Target, a UPF0261 domain-containing protein from Kutzneria: MVTVVLLGAPNAEGAEYAWLMDRVRVGGCEPVALDGASAADVLVKLHEQGRLHGVLAVGGPTGGSPAFAALRALPIGVPKLLVTARDHNTHGGVTDLTTMHSVVDIDGIDQVSERILDNAAAAITGMARSYHAGRHNPTRHHRPLVATTVPATRPQLEHWGYAVVVVPDSRPLPSLVDSGFLAGVISTDATAAYTVPHVVCDDAAYAPEAADDLHHIITGGS

Starting binder, a 66-residue minibinder: SDEELFEAYASIFVPGPDEDEQEELRRIMRRKYDEAAARGDLDEDEIIDVVFDGALEFQERARERR

The predicted pose of the binder on its target:
Amino acid sequence: MVTVVLLGAPNAEGAEYAWLMDRVRVGGCEPVALDGASAADVLVKLHEQGRLHGVLAVGGPTGGSPAFAALRALPIGVPKLLVTARDHNTHGGVTDLTTMHSVVDIDGIDQVSERILDNAAAAITGMARSYHAGRHNPTRHHRPLVATTVPATRPQLEHWGYAVVVVPDSRPLPSLVDSGFLAGVISTDATAAYTVPHVVCDDAAYAPEAADDLHHIITGGS
Amino acid sequence: SDEELFEAYASIFVPGPDEDEQEELRRIMRRKYDEAAARGDLDEDEIIDVVFDGALEFQERARERR
């Protein structure tokens, strides 16, 4: 069963609310609606139980901030779609969120919002079905993964046998760590703490040493 | 408590604006919770599972009425 959670359903009578759920059903998924302001904990738990495959959030005239907090709580890889005309730039770079610009504030179902939300339902159900079909496939990538905000560290990390992702800044690092992808992190931020090994590198001239230091922490100095 | 946790999770699920549908959703969830609790102690994950099963049954019943 492929389940899509709806947050912030259009402000309409029950029949129009049922309309959006019907579009999710037409897309081959089972819809469940949650209050966006309180949904984060329930979403995480449903995901941990293998019962959540995608989330469609619809922002209203005041933006999608409560829904974004719930979406951000989910690991990278879980399909997340936010439809909003406002504040979509404040959500960038933190997690793998798909945003659709609604062009207009969504306040009920009309000739414009119906088309936009129909496209949104088609998009999230396509992603959710793909996610569900592939969620148990073994990865083809066997090397331990390091994320770095310092591109100069990549050659020495690769020398030690790590796969390396370069991130533009530290914003996605918490999500990457919490999602269980990383063996370690290199960043420029000495005040940050991560649940995986972390080395600070604030000078590219010392990038090989930083990579060596991280490798030694990961391997316990062996 | 388990009862407080059940009420907290059940309150997050939205059936729509119709008062009769809200009552039906709560009735289904209450029944599933009571049946599960009668079989033994529930942890938090089991309570969420029961509430979510209630939401899915509600959606199936609502579909059959349409």

The target site combines strand residues Thr3 and Glu30 to Leu34 with a helix running through Asp41, Val42, Lys45, Leu46 and Gln49, followed by Arg51. The binder meets it with its first helix, the following loop and its third helix. All structures and changes in binding described here are predictions, not measurements. Mutations are always in the binder, and each round is compared with the baseline, the best design up to that point.

Round 1 tests Glu44Phe, at a third-helix residue that lies against target Lys45 and near the like charge of target Asp41. The mutation is predicted to weaken binding and is discarded. Phe44 still touches Lys45, but an aromatic ring probably suits this charged patch poorly.

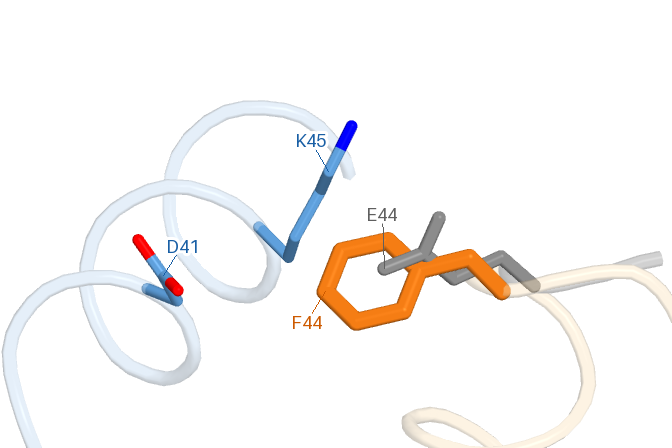
Glu44Phe beside target Asp41 and Lys45, with the old side chain gray, the new one orange and target residues blue. Only one of the repeated predictions is pictured each time, with dashes for its possible hydrogen bonds; a bond that most other predictions lack is treated as absent in the text.

Round 2 introduces Asp45Gln, where the aspartate makes a backbone hydrogen bond to target Gln49. The variant outperforms in silico and becomes the baseline. Gln45 rests against target Lys45 and Gln49, although binder Ile12 loses contact with target Val42. The longer, neutral side chain may fit this polar surface better.

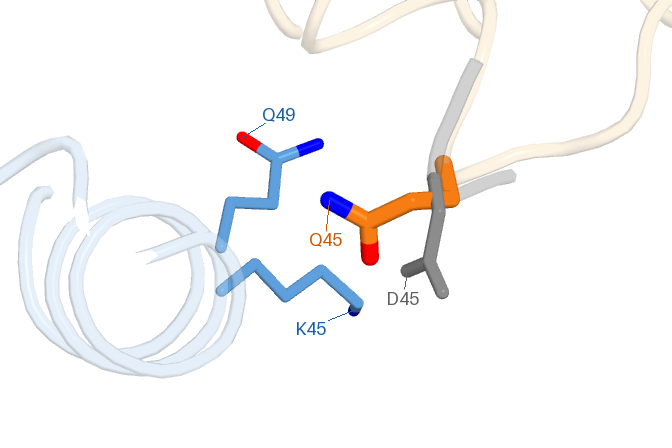
Asp45Gln with target Lys45 and Gln49.

In round 3, Ala55Gln replaces a third-helix residue that only grazes target Val32. Predicted binding is essentially unchanged, and the baseline stands. The glutamine is equally peripheral, and hydrogen bonds appearing at binder Gln45 and Gln59 bring no net benefit.

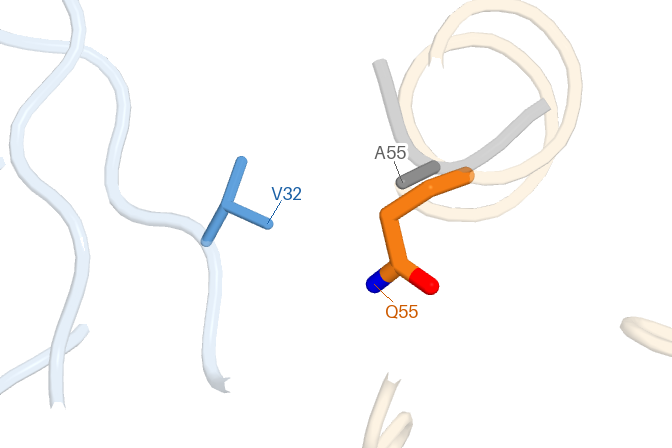
Ala55Gln near target Val32.

Round 4 combines Phe13Leu, Asp49Phe and Leu56Ser. Loop residue Phe13 covers target Val32, Leu34 and Val42, Asp49 touches target Gln49 and pairs with Arg51, and Leu56 contacts target Met1. The variant is a far poorer predicted binder and is dropped. It cannot be placed reliably on the target. Lost hydrophobic coverage is a plausible cause, but no single mutation can be blamed.

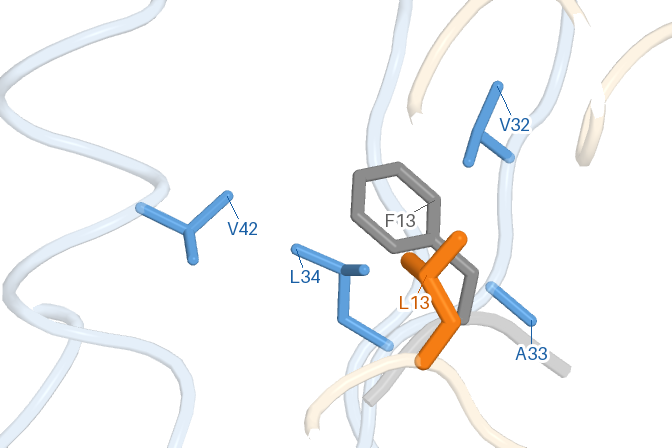
Phe13Leu with target Val32, Ala33, Leu34 and Val42.

Round 5 makes Leu25Gln in the second helix, where the leucine has no persistent target contact. This is predicted to strengthen binding and is retained. Gln25 also stays clear of the target, while binder Ile12 regains target Val42 and Leu56 reaches target Val32. The effect is presumably indirect.

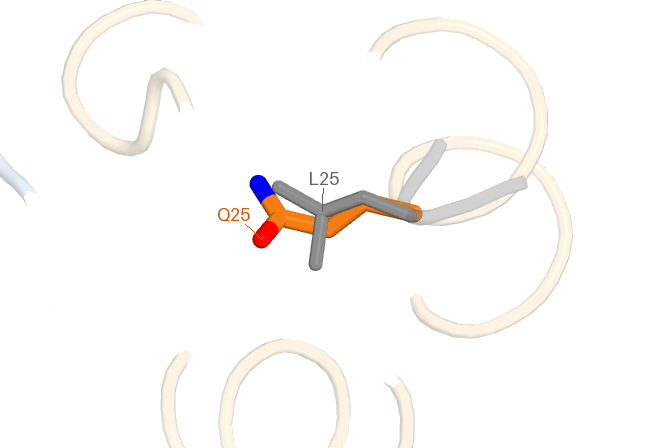
Leu25Gln, with no target residue close enough to draw.

Round 6 tests Pro17Arg, at a loop proline lying against target Ala12, Glu13 and Gly14. The mutation is predicted to destabilize the complex and is not kept. Arg17 merely brushes Ala12 and Glu13, forming no salt bridge. Although binder Val14 gains contact with target Ala33 and Leu34, the proline's close fit and rigidity may matter more.

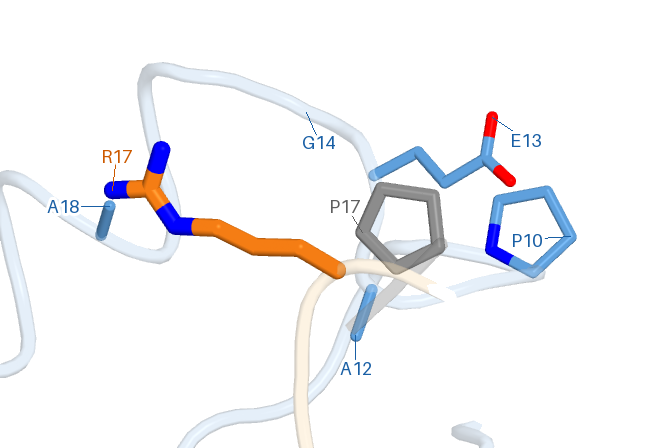
Pro17Arg with target Pro10, Ala12, Glu13, Gly14 and Ala18.

Round 7 pairs Asp49Ala with Ala55Gln. Asp49 forms a salt bridge with target Arg51, and Ala55 sits at the fringe of target Val32. The pair yields a better predicted binder, and both mutations enter the baseline. Neither new side chain makes much contact. Binder Val14 settles onto target Ala33 and Leu34, and Gln45 onto target Lys45, while Pro17, Leu56 and Gln59 give up contacts. Since Ala55Gln alone was neutral on an earlier baseline, Asp49Ala is the likelier contributor, and its salt bridge appears dispensable.

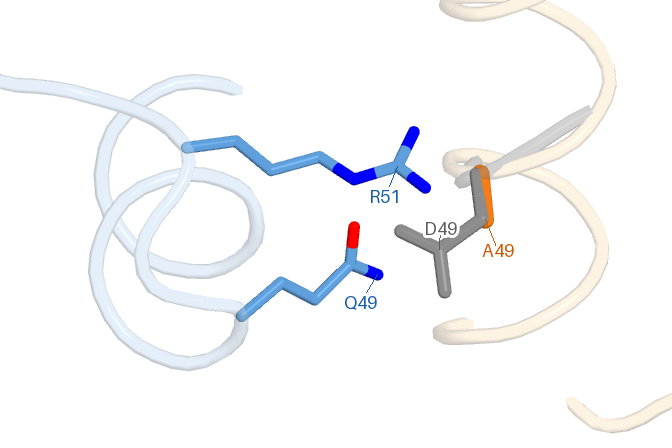
Asp49Ala with target Gln49 and Arg51.

In round 8, Pro15Gln alters a loop residue with no lasting target contact. The variant underperforms in silico and is set aside. Gln15 reaches target Met21 and Ala33, hydrogen bonding to the Ala33 backbone. However, binder Tyr9 loses its hydrogen bond to target Asp41, and Ile12 loses both target Leu34 and its backbone bond to Asp35. The proline may hold the loop in a shape that supports these neighbors.

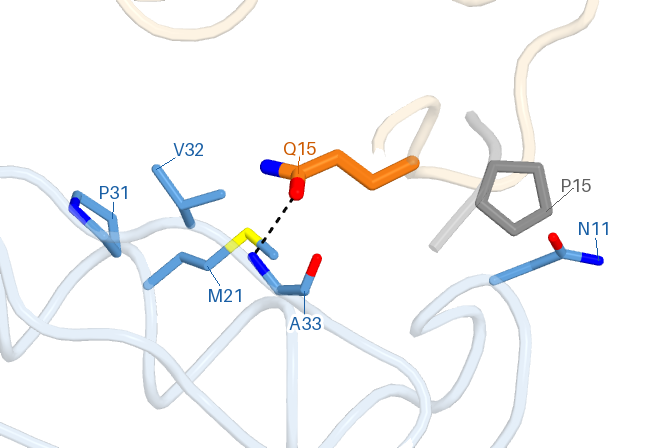
Pro15Gln with target Asn11, Met21, Pro31, Val32 and Ala33.

Round 9 introduces Tyr9Trp and Gln45Trp. Tyr9, in the first helix, hydrogen bonds to target Asp41 and touches Val42, while Gln45 contacts target Lys45 and hydrogen bonds to Glu48 and Gln49. Together they are predicted to weaken binding greatly, so neither is kept. The tryptophans still touch Val42 and Lys45, but of these hydrogen bonds only the backbone bond to Gln49 survives. Bulky rings seem to be poor substitutes for well-placed polar groups, though the two effects cannot be separated.

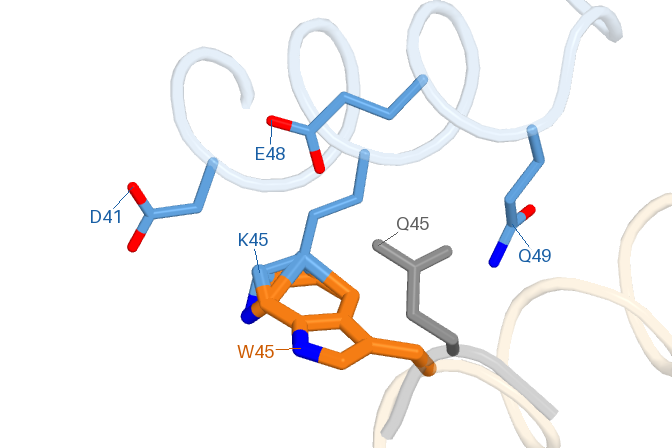
Gln45Trp with target Asp41, Lys45, Glu48 and Gln49.

Round 10 combines Pro15Ile, Gln45Asp and Ile48Val. Pro15 makes no regular contact, Gln45 bonds to target Glu48 and Gln49, and Ile48 lies against target Val42, Lys45 and Leu46. The result is a poorer predicted binder, and the baseline holds. Ile15 touches target Ala33, Asp45 trades its side-chain hydrogen bonds for a salt bridge with Lys45, and Val48 falls short of Val42. Binder Val14 loses its hold on target Ala33 and Leu34. The pattern fits rounds 2 and 8, without isolating a cause.

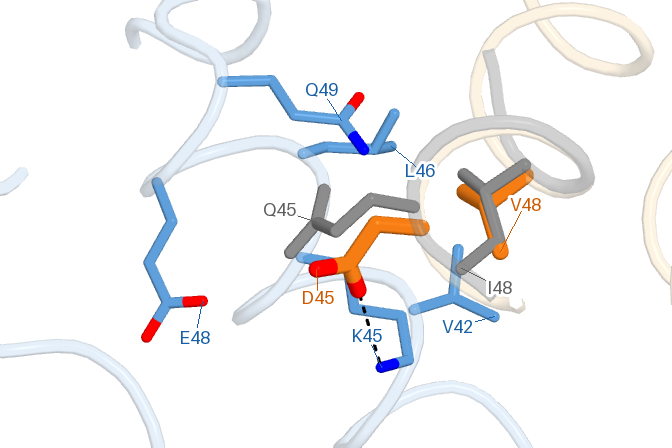
Gln45Asp and Ile48Val with target Val42, Lys45, Leu46, Glu48 and Gln49.

Round 11 applies Ile12Val, Phe13Lys and Val14Phe. The original residues collectively cover target Val32, Ala33, Leu34, Ser38 and Val42, with backbone hydrogen bonds from Ile12 to target Asp35 and from Val14 to Ala33. This variant underperforms severely in silico and is discarded. Val12 makes only glancing contact, Lys13 offers just a backbone bond to Asp35, and Phe14 retains only Leu34. Binder Tyr9 also loses its bond to Asp41. The segment probably needs both its hydrophobic fit and its backbone alignment.

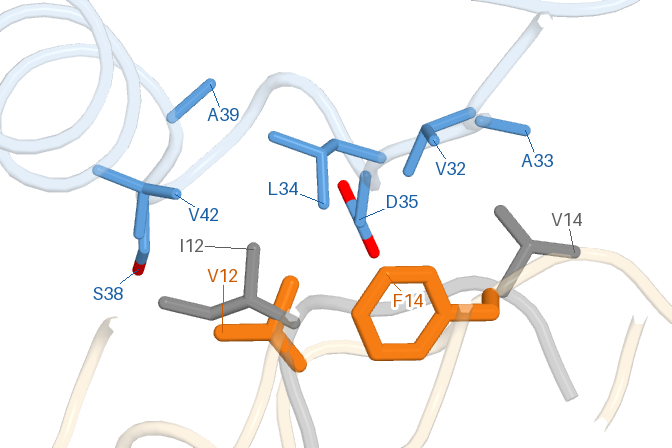
Ile12Val and Val14Phe with target Val32 to Asp35, Ser38, Ala39 and Val42.

Round 12 tests Glu44Trp with Arg63Ile. In this baseline, Glu44 forms a salt bridge with target Lys45, and third-helix Arg63 forms one with target Glu30 while lying against the like-charged Arg25. The pair is predicted to destabilize the complex markedly and is dropped. Trp44 and Ile63 still touch Lys45 and Arg25, respectively, but both salt bridges vanish, and binder Gln45 loses contacts. The loss of charge pairing may contribute, as may another aromatic ring at position 44.

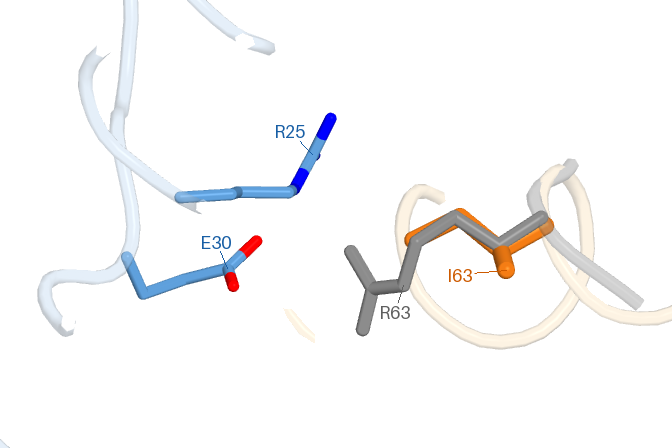
Arg63Ile with target Arg25 and Glu30.

In round 13, Leu56Met changes a residue that contacts target Met1. Predicted binding stays about level, so leucine remains. Met56 keeps Met1 and adds target Val32, suggesting that either hydrophobic side chain serves here.

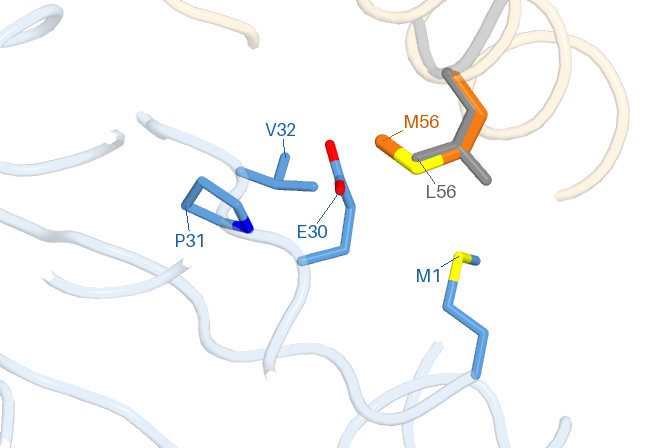
Leu56Met with target Met1, Glu30, Pro31 and Val32.

Round 14 combines Glu21Ala, Glu44Asp and Ile48Val. Glu21, in the second helix, has no consistent target contact, Glu44 pairs with target Lys45, and Ile48 touches target Val42, Lys45 and Leu46. The combination is predicted to stabilize the complex, and all three mutations are carried forward. Ala21 stays off the interface, Asp44 touches Lys45 without the salt bridge, and Val48 keeps Lys45 and Leu46. Binder Tyr9 also gains contact with Lys45. Shorter side chains might let the helices seat better, but the contacts do not clearly explain the gain.

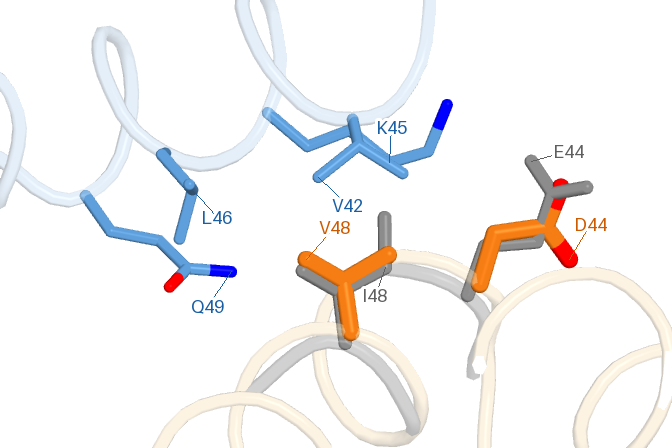
Ile48Val and Glu44Asp with target Val42, Lys45, Leu46 and Gln49.

Round 15 introduces Phe13Tyr, Phe52Ile and Gln59Phe. Phe13 covers target Val32, Leu34 and Val42, and Phe52 spans target Thr3, Val32, Leu46 and Arg51. Gln59 hydrogen bonds to target Glu30 and the Pro31 backbone. Predicted binding weakens sharply, and the baseline is unchanged. No dependable bound arrangement emerges. Adding a hydroxyl to one hydrophobic anchor, shrinking another and removing the glutamine's hydrogen bonds could each contribute.

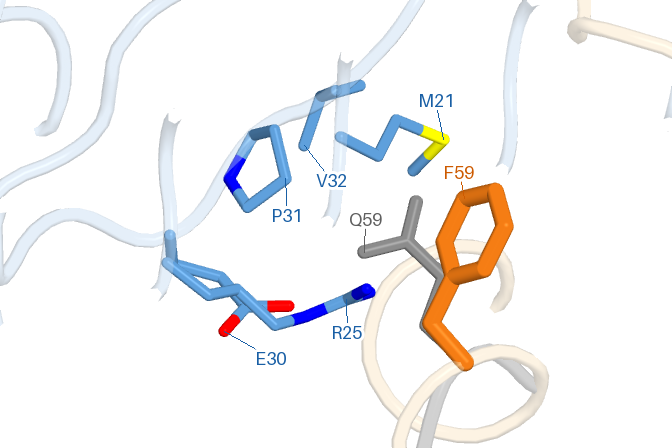
Gln59Phe, laid onto the earlier design's pose, with target Met21, Arg25, Glu30, Pro31 and Val32.

Round 16 tests Ala49Ile, where the alanine only skims target Gln49 and Arg51. The variant performs comparably in silico and is not adopted. Ile49 makes fuller contact with both residues, but binder Gln45 loses its backbone bond to Gln49, which may offset any benefit.

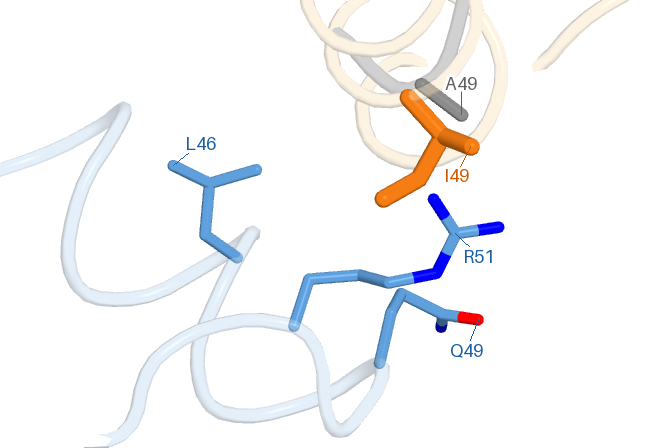
Ala49Ile with target Leu46, Gln49 and Arg51.

The best design comes from round 14 and carries Glu21Ala, Leu25Gln, Glu44Asp, Asp45Gln, Ile48Val, Asp49Ala and Ala55Gln. It is a far better predicted binder than the start, with a confidently modelled interface.

Final binder: SDEELFEAYASIFVPGPDEDAQEEQRRIMRRKYDEAAARGDLDDQEIVAVVFDGQLEFQERARERR

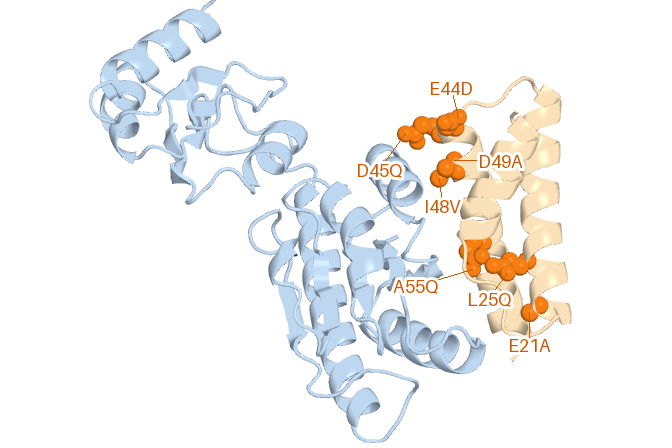
The final complex, with the target pale blue, the binder pale orange and side chains that differ from the start shown as orange spheres.

The predictions favor a hydrophobic center, with binder Ile12, Phe13, Val14 and Phe52 covering target Val32, Leu34, Val42 and Leu46, and backbone hydrogen bonds to target Ala33 and Asp35. Around it they favor polar partners: Tyr9 for target Asp41, Gln45 for Glu48 and Gln49, Asp53 for Arg51, and Gln59 and Arg63 for Glu30. Support for most of these comes from modelled contacts and grouped mutations, and Asp53 is never varied. Positions 44 and 48 do well with a short acidic and a small hydrophobic side chain, respectively, while position 49 accepts alanine or isoleucine and position 56 leucine or methionine. The predictions disfavor replacing Pro15 or Pro17, disturbing the central phenylalanines, and placing aromatic rings at positions 44 and 45, against the target's charged helix.